# Mutating a helical minibinder against an HNH endonuclease

The starting design was a 94-residue helical minibinder that lay against an HNH endonuclease, or what may be one domain of it. Its third helix supplied most of the contacts, with help from the second and fourth.

Target sequence: MAQRKGGFDWIRSNYGVPAKRGMRVIFDGRPGRIVSVDGQYLMLHLDGDPWDWRTRVHPTWRMEYLP

Starting binder sequence: MSLKERLVKKAEEIDELVEKGASFEEIKKAKEEFLEVARQVDGEDPIFAAVEYEFVMKNIMKRMIILSGISPKRLKIAERRIERRRELIKELLQ

Computed backbone of the complex, before any changes:
Amino acid sequence: MAQRKGGFDWIRSNYGVPAKRGMRVIFDGRPGRIVSVDGQYLMLHLDGDPWDWRTRVHPTWRMEYLP
Amino acid sequence: MSLKERLVKKAEEIDELVEKGASFEEIKKAKEEFLEVARQVDGEDPIFAAVEYEFVMKNIMKRMIILSGISPKRLKIAERRIERRRELIKELLQ
């Protein structure tokens, strides 16, 4: 399959998840926000982490996407 | 040794360097070696690669926090994230 990675459209279509910039999520029991995409991964800011930290996660693993 | 086992080994080498206070240059070289293996794991088991990637990055952040002397709070957070990643890796290797 030819892959066009690096965007939220690709993440949503390829993994079937409702990921978008700024969305509230829970990762491994920790609340946070989606900041950006990194290839096949999402970059999060988890609540309580320093403002300049990011956490790289796979969109389908231990992720809860909040309305 | 499997690709995932090699990745774990490279990640643990960085943890050891951080614990013994290795130079930034030594840690940078080890990070490059880790990433070379991680790129291969990205295609095979990206969940595993993401968890090991975070273990490594939080370890490097821990070393930078110690060098700067800025924040005991940041250090505690980094240590908790490192320990959680160790737990997750054990689960993923089962």
């Amino acid at each position: 399959m030819a892959q066009r990675k690096g965007g939220f459209d690709w993440i949503r279509s390829n993994y079937g998840v409702p990921a978008k910039r700024g969305m509230r999520v829970i990762f491994d029991g920790r609340p946070g926000r989606i900041v950006s995409v990194d290839g096949q991964y999402l970059m999060l800011h988890l609540d309580g982490d320093p403002w300049d930290w990011r956490t790289r996660v796979h969109p389908t693993w231990r992720m809860e996407y909040l309305p | 040794m499997s690709l995932k086992e090699r990745l774990v080994k490279k990640a643990e080498e960085i943890d050891e360097l951080v614990e013994k206070g290795a130079s930034f240059e030594e840690i940078k070289k080890a990070k490059e070696e880790f990433l070379e293996v991680a790129r291969q794991v990205d295609g095979e088991d990206p969940i595993f690669a993401a968890v090991e990637y975070e273990f490594v990055m939080k370890n490097i952040m821990k070393r930078m926090i110690i060098l700067s002397g800025i924040s005991p709070k940041r250090l505690k957070i980094a240590e908790r994230r490192i320990e959680r990643r160790r737990e997750l890796i054990k689960e993923l290797l089962q």

At one end of the interface, the binder's D42 and P46 met the target's Q40 and Y41. From there helix 3 ran past the target's H58, W61, R56 and T55 to W53, while helix 4 added several salt bridges. The structures, like every gain or loss in binding, came from computation and not from experiment.

## Helices 2 and 3 along the target's Y41 and R56

The first design carried P46R. The binder's proline, early in helix 3, rested against the target's Q40, Y41 and H58, and its backbone hydrogen bonded to Y41. The mutant ranked far worse than the start, and no reliable bound structure emerged. A compact, rigid ring probably suited this spot in a way that a long, charged arginine could not.

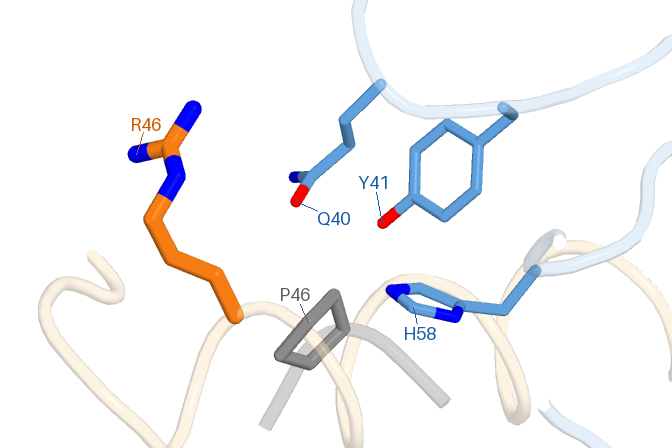
P46R laid onto the earlier pose beside the target's Q40, Y41 and H58, with the old side chain in gray, the new one in orange and target residues in blue. The close-ups each come from a single predicted structure, whose polar contacts are dashed; only those that persist from model to model count as bonds in the text.

E54A changed a binder glutamate that lay against the target's T55 and R56 and hydrogen bonded to the R56 backbone. Computed binding went down sharply, and the binder could not be placed with confidence. Alanine's methyl group cannot hydrogen bond, so losing that link was a likely cause.

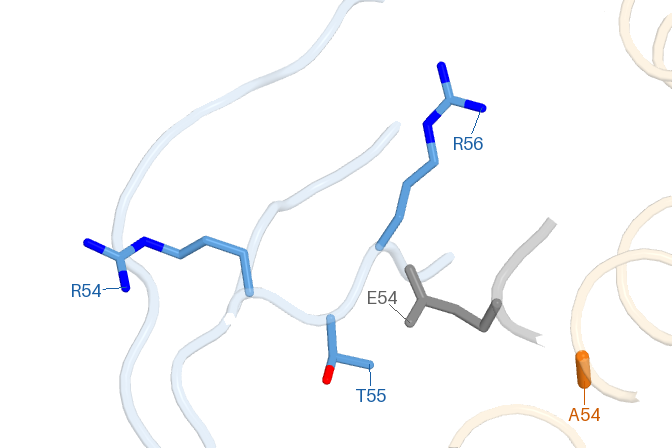
E54A laid onto the earlier pose, with the target's R54, T55 and R56.

In helix 2, D42E lengthened an aspartate that touched and hydrogen bonded to the target's Y41, with a further backbone hydrogen bond to Q40. This design was far inferior by the score, and its position on the target was uncertain. The charge had not changed, which suggested a matter of reach: one more methylene may have carried the carboxylate past its partner.

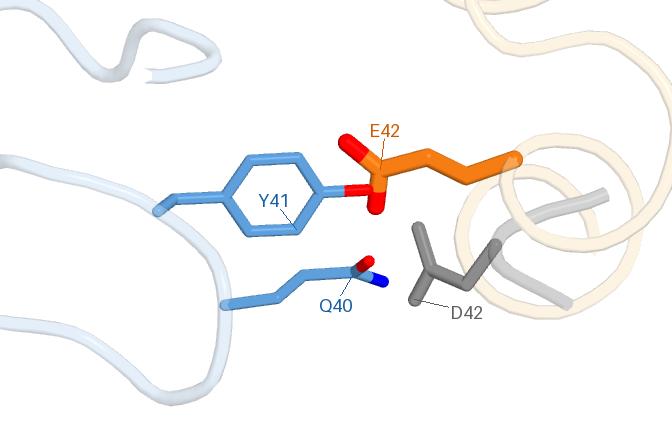
D42E laid onto the earlier pose, next to the target's Q40 and Y41.

E54N returned to the glutamate that sat on the target's T55 and R56 and bonded to the R56 backbone. It outperformed the start in silico and became the best design so far. Asparagine kept both contacts and the hydrogen bond, and the binder's A50 now touched R56 too. A shorter, neutral side chain may have let the helix settle closer while still satisfying the target's backbone.

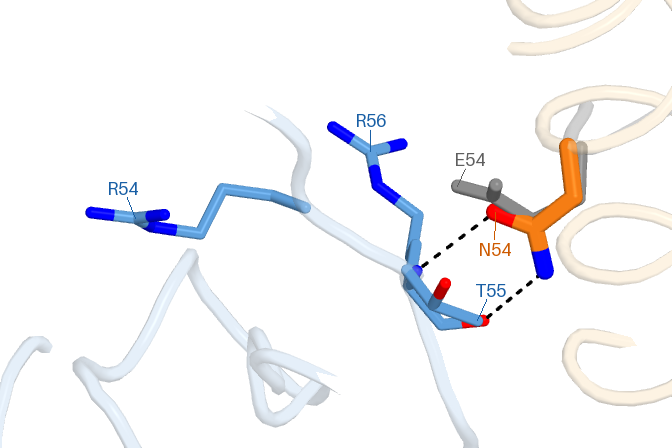
E54N with the target's R54, T55 and R56.

N54L then replaced that asparagine, with its T55 and R56 contacts and its hydrogen bond, by leucine. The mutation was predicted to impair binding severely and gave no trustworthy complex, so asparagine stayed. Leucine is roughly the same size but has no polar group. Taken together, the four residues seen here suggested that the position needed a hydrogen bonding partner for the target's backbone, preferably a short one.

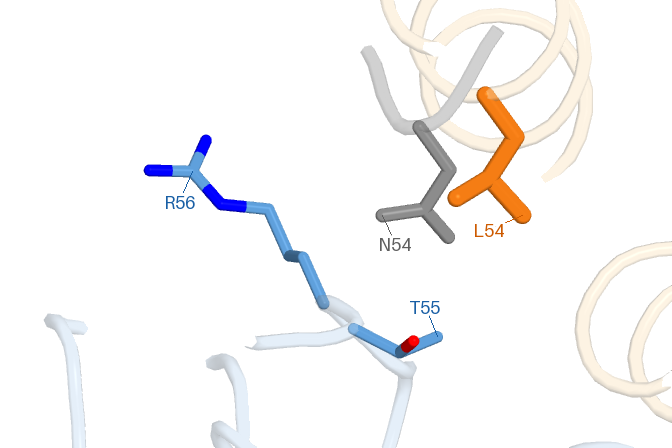
N54L laid onto the earlier pose, facing the target's T55 and R56.

## Around the target's W53, W61 and R56

I77K put a lysine in helix 4, where isoleucine had leaned on the target's W53. It ranked worse than the best design so far. The lysine made no consistent contact with the target, and its neighbors shifted. The binder's R74 lost its contact with the target's P50 and its salt bridge to D52. The binder's K58 traded a hydrogen bond to the target's R54 backbone for a salt bridge with D49, near the like-charged R30. Removing a hydrophobic contact seemed to have unsettled the whole patch.

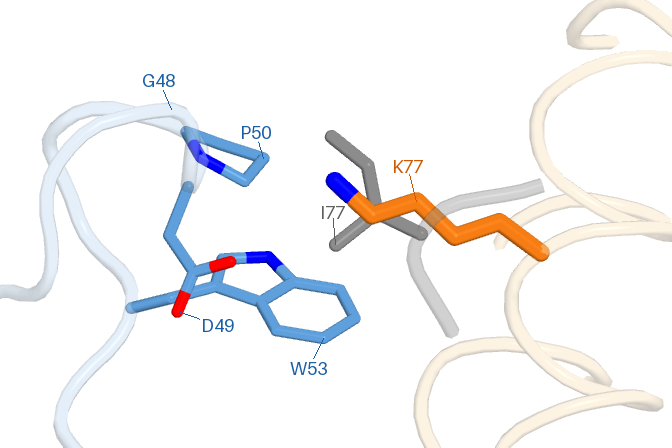
I77K near the target's G48, D49, P50 and W53.

Near the end of helix 4, L92F altered a leucine that only grazed the target's W61. The design underperformed by a wide margin in silico, with no dependable binding mode. So light a contact did not explain so large a drop, though the bulkier ring may have crowded the tryptophan or the binder's own helices.

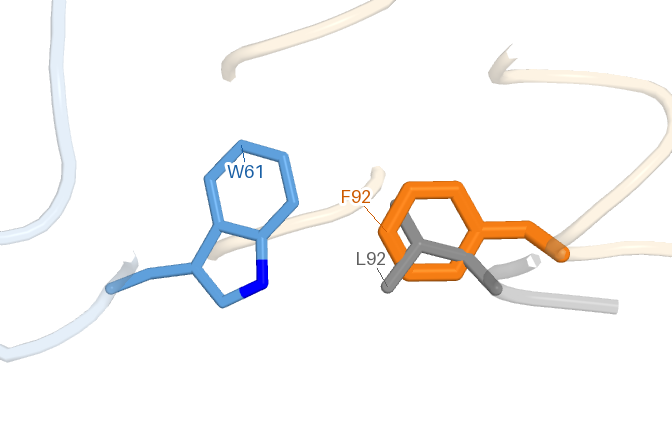
L92F beside the target's W61.

K58Y exchanged a helix 3 lysine that lay along the target's W53 and hydrogen bonded to the backbone of the target's R54. Computed binding went up, and this mutation joined E54N in the best design so far. Tyrosine kept the W53 contact and hydrogen bonded to the target's T55 instead. Its ring plausibly offered the tryptophan a broader surface than lysine had, while its hydroxyl preserved a polar link.

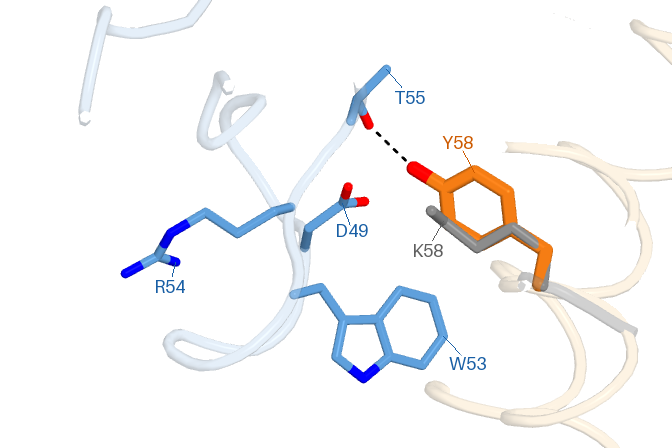
K58Y among the target's D49, W53, R54 and T55.

With Y53D, the binder swapped a tyrosine resting against the target's R56 for an aspartate. The result was far inferior by the score. The aspartate did form a salt bridge with R56, and the binder's M57 gained a contact with the target's R54. An aromatic ring can cover an arginine and attract its charge, and that was probably worth more than an ion pair competing with water.

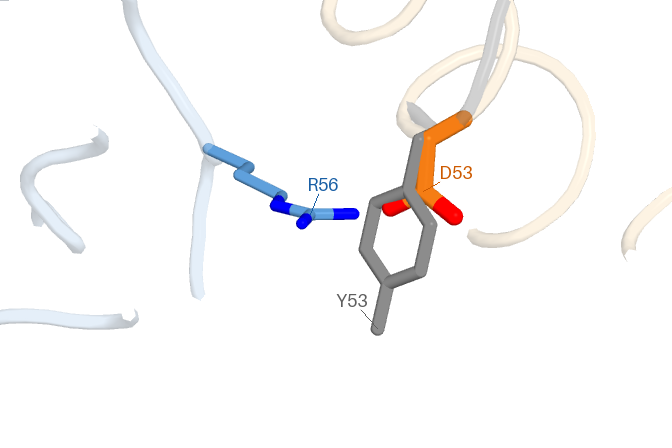
Y53D with the target's R56.

## The target's H58, W61 and R62

E91Y replaced a helix 4 glutamate that formed a salt bridge with the target's R62. The design ranked about level with the best design so far and was not carried forward. Tyrosine only brushed R62, which implied that the salt bridge had contributed little.

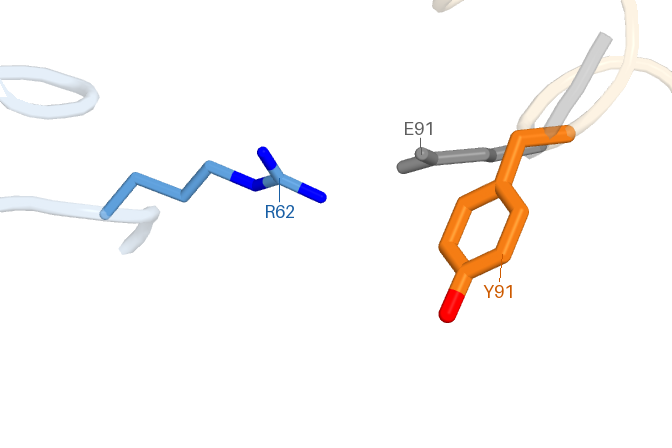
E91Y next to the target's R62.

Back in helix 3, I47M changed an isoleucine nestled against the target's H58 and W61. It was predicted to impair binding. Methionine touched the same two residues, so the contacts offered no explanation. Its longer, more flexible chain may simply have fit the space less comfortably.

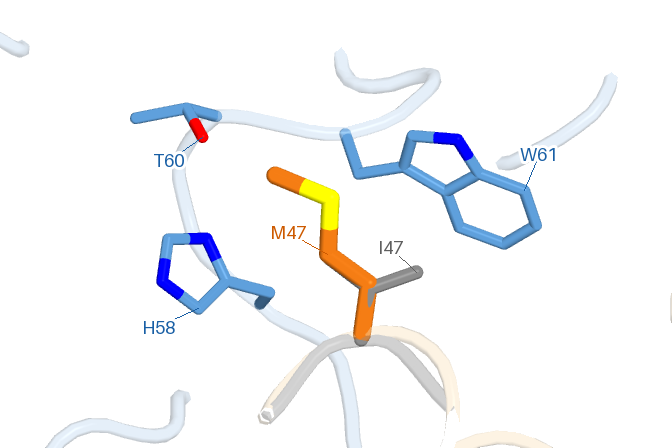
I47M with the target's H58, T60 and W61.

I47A trimmed the same isoleucine, the neighbor of the target's H58 and W61, to a methyl group. Computed binding was essentially unchanged, and isoleucine was retained. Alanine still reached W61 but no longer H58. The position apparently tolerated a smaller side chain more readily than a longer one.

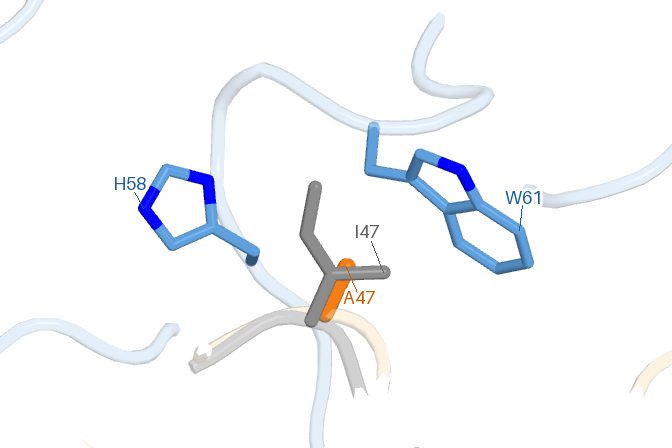
I47A facing the target's H58 and W61.

E91L revisited the glutamate paired with the target's R62. By the score it was neither superior nor inferior, so the best design so far stood. Leucine, like tyrosine, made only glancing contact with the arginine. Two different uncharged replacements had now come at no evident cost, strengthening the case that this salt bridge was dispensable.

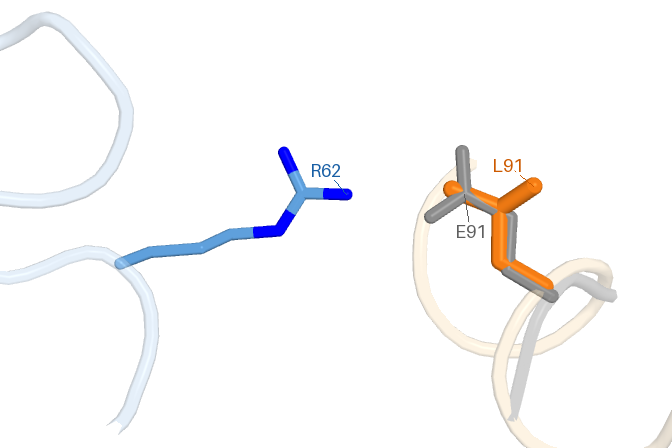
E91L next to the target's R62.

## Helix 3 beside the target's W53 and Y41

M61K put a charge in place of a binder methionine that lay against the target's W53. It performed about equally in silico and was not kept. Lysine maintained the contact, probably because its hydrocarbon stem could lie along the ring much as methionine had.

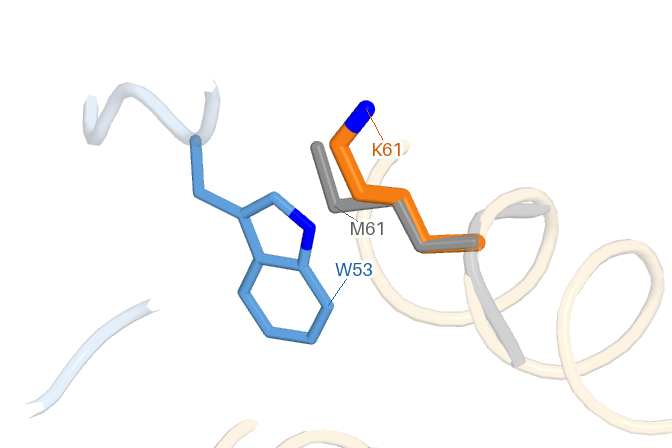
M61K against the target's W53.

A49L enlarged a binder alanine that just skimmed the target's Y41. This design ranked worse. Leucine touched Y41 no more firmly, while the binder's D42 lost both its close contact with Y41 and its backbone hydrogen bond to Q40. The added bulk seemed to have nudged a sensitive neighbor out of place.

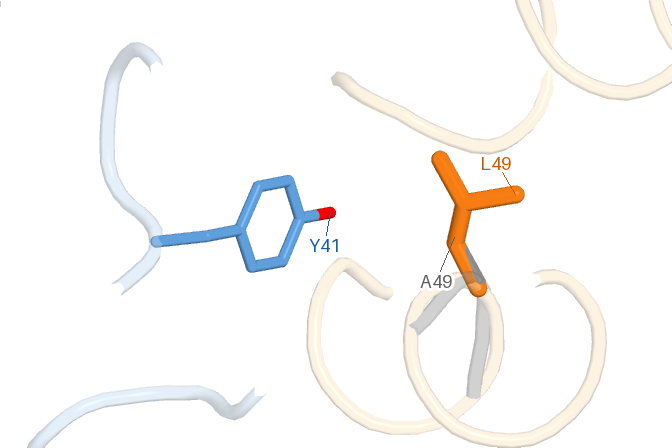
A49L beside the target's Y41.

## Helix 4 and the loop around the target's D49

R81M replaced a binder arginine that formed a salt bridge with the target's D49 but also pressed against the target's R30, a like charge. Predicted binding held about steady, and the arginine stayed. Methionine made only faint contacts with the target's R30, L46, D49 and T55. Losing an attraction and a repulsion together may have evened out.

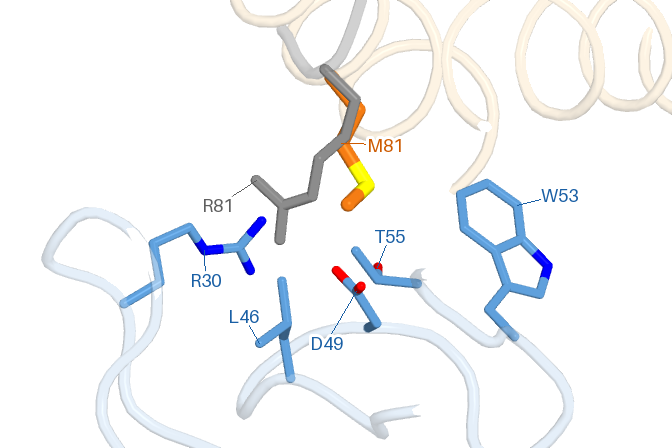
R81M among the target's R30, L46, D49, W53 and T55.

R74H changed a binder arginine that, by this stage, touched only the target's P50. It was superior by the score and became the best design so far. Histidine kept the P50 contact, and the surroundings rearranged. The binder's M57 gained a contact with the target's W53, and its Y58 and M61 reached the target's D49, while its I65 left W53. The compact ring may have let the target's loop settle more snugly against helix 3.

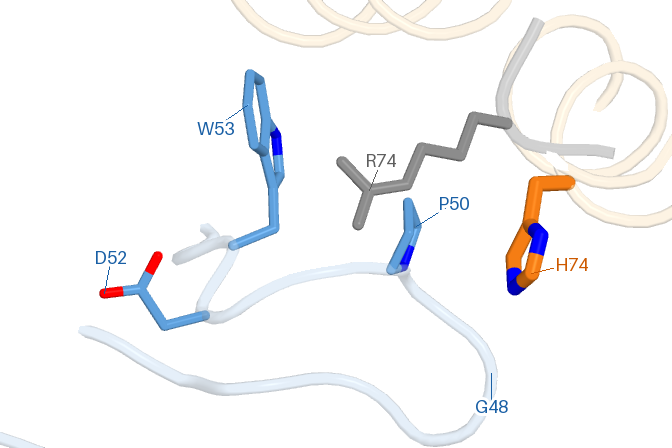
R74H with the target's G48, P50, D52 and W53.

P72E altered a helix 4 proline that had no lasting contact with the target. It was predicted to make little difference to binding and was not adopted. The glutamate made no lasting contact either, as might be expected for a position outside the interface.

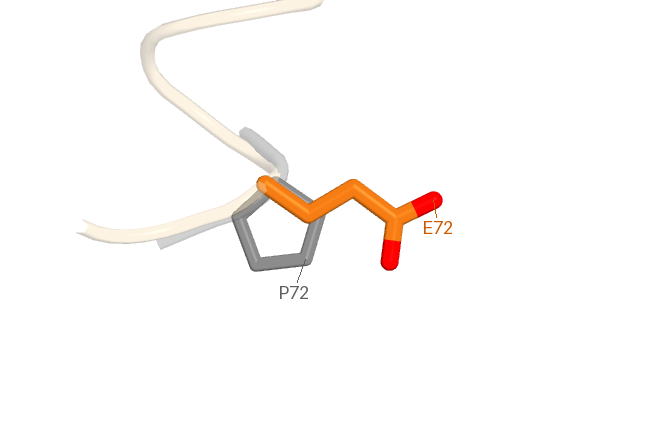
P72E, with no target residue close enough to be drawn.

## What this target wants from a binder

The best design overall combined E54N, K58Y and R74H. It ranked far better than the start, and its interface was predicted with confidence.

Final binder sequence: MSLKERLVKKAEEIDELVEKGASFEEIKKAKEEFLEVARQVDGEDPIFAAVEYNFVMYNIMKRMIILSGISPKHLKIAERRIERRRELIKELLQ

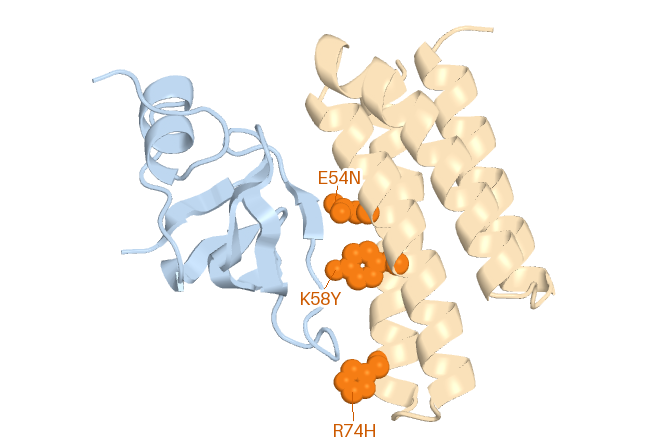
The whole final complex, with the target in pale blue, the binder in pale orange and the side chains that differ from the start as orange spheres.

Along helix 3, the predictions favored a short, polar residue at binder position 54 to hydrogen bond with the target's R56 backbone, and tyrosine at 53 against the R56 side chain. They also favored tyrosine at 58, which in the final model touched the target's W53 and hydrogen bonded to its D49 and T55. In helix 4, histidine was preferred to arginine at 74, beside the target's P50, and hydrophobic isoleucine to lysine at 77.

Near the target's Y41, they favored a close fit: aspartate at binder position 42, proline at 46 and a small alanine at 49. Beside the target's W61, isoleucine or alanine served at 47, and leucine at 92. Binder positions 61, 72, 81 and 91 tolerated the replacements tried.

The mutations to avoid, by these predictions, were those that put longer or bulkier side chains at 42, 46, 47, 49 or 92, removed the polar group at 54, or introduced a charge at 53 or 77. Salt bridges were a poor guide: one could be added while computed binding fell steeply, and others removed with almost no effect.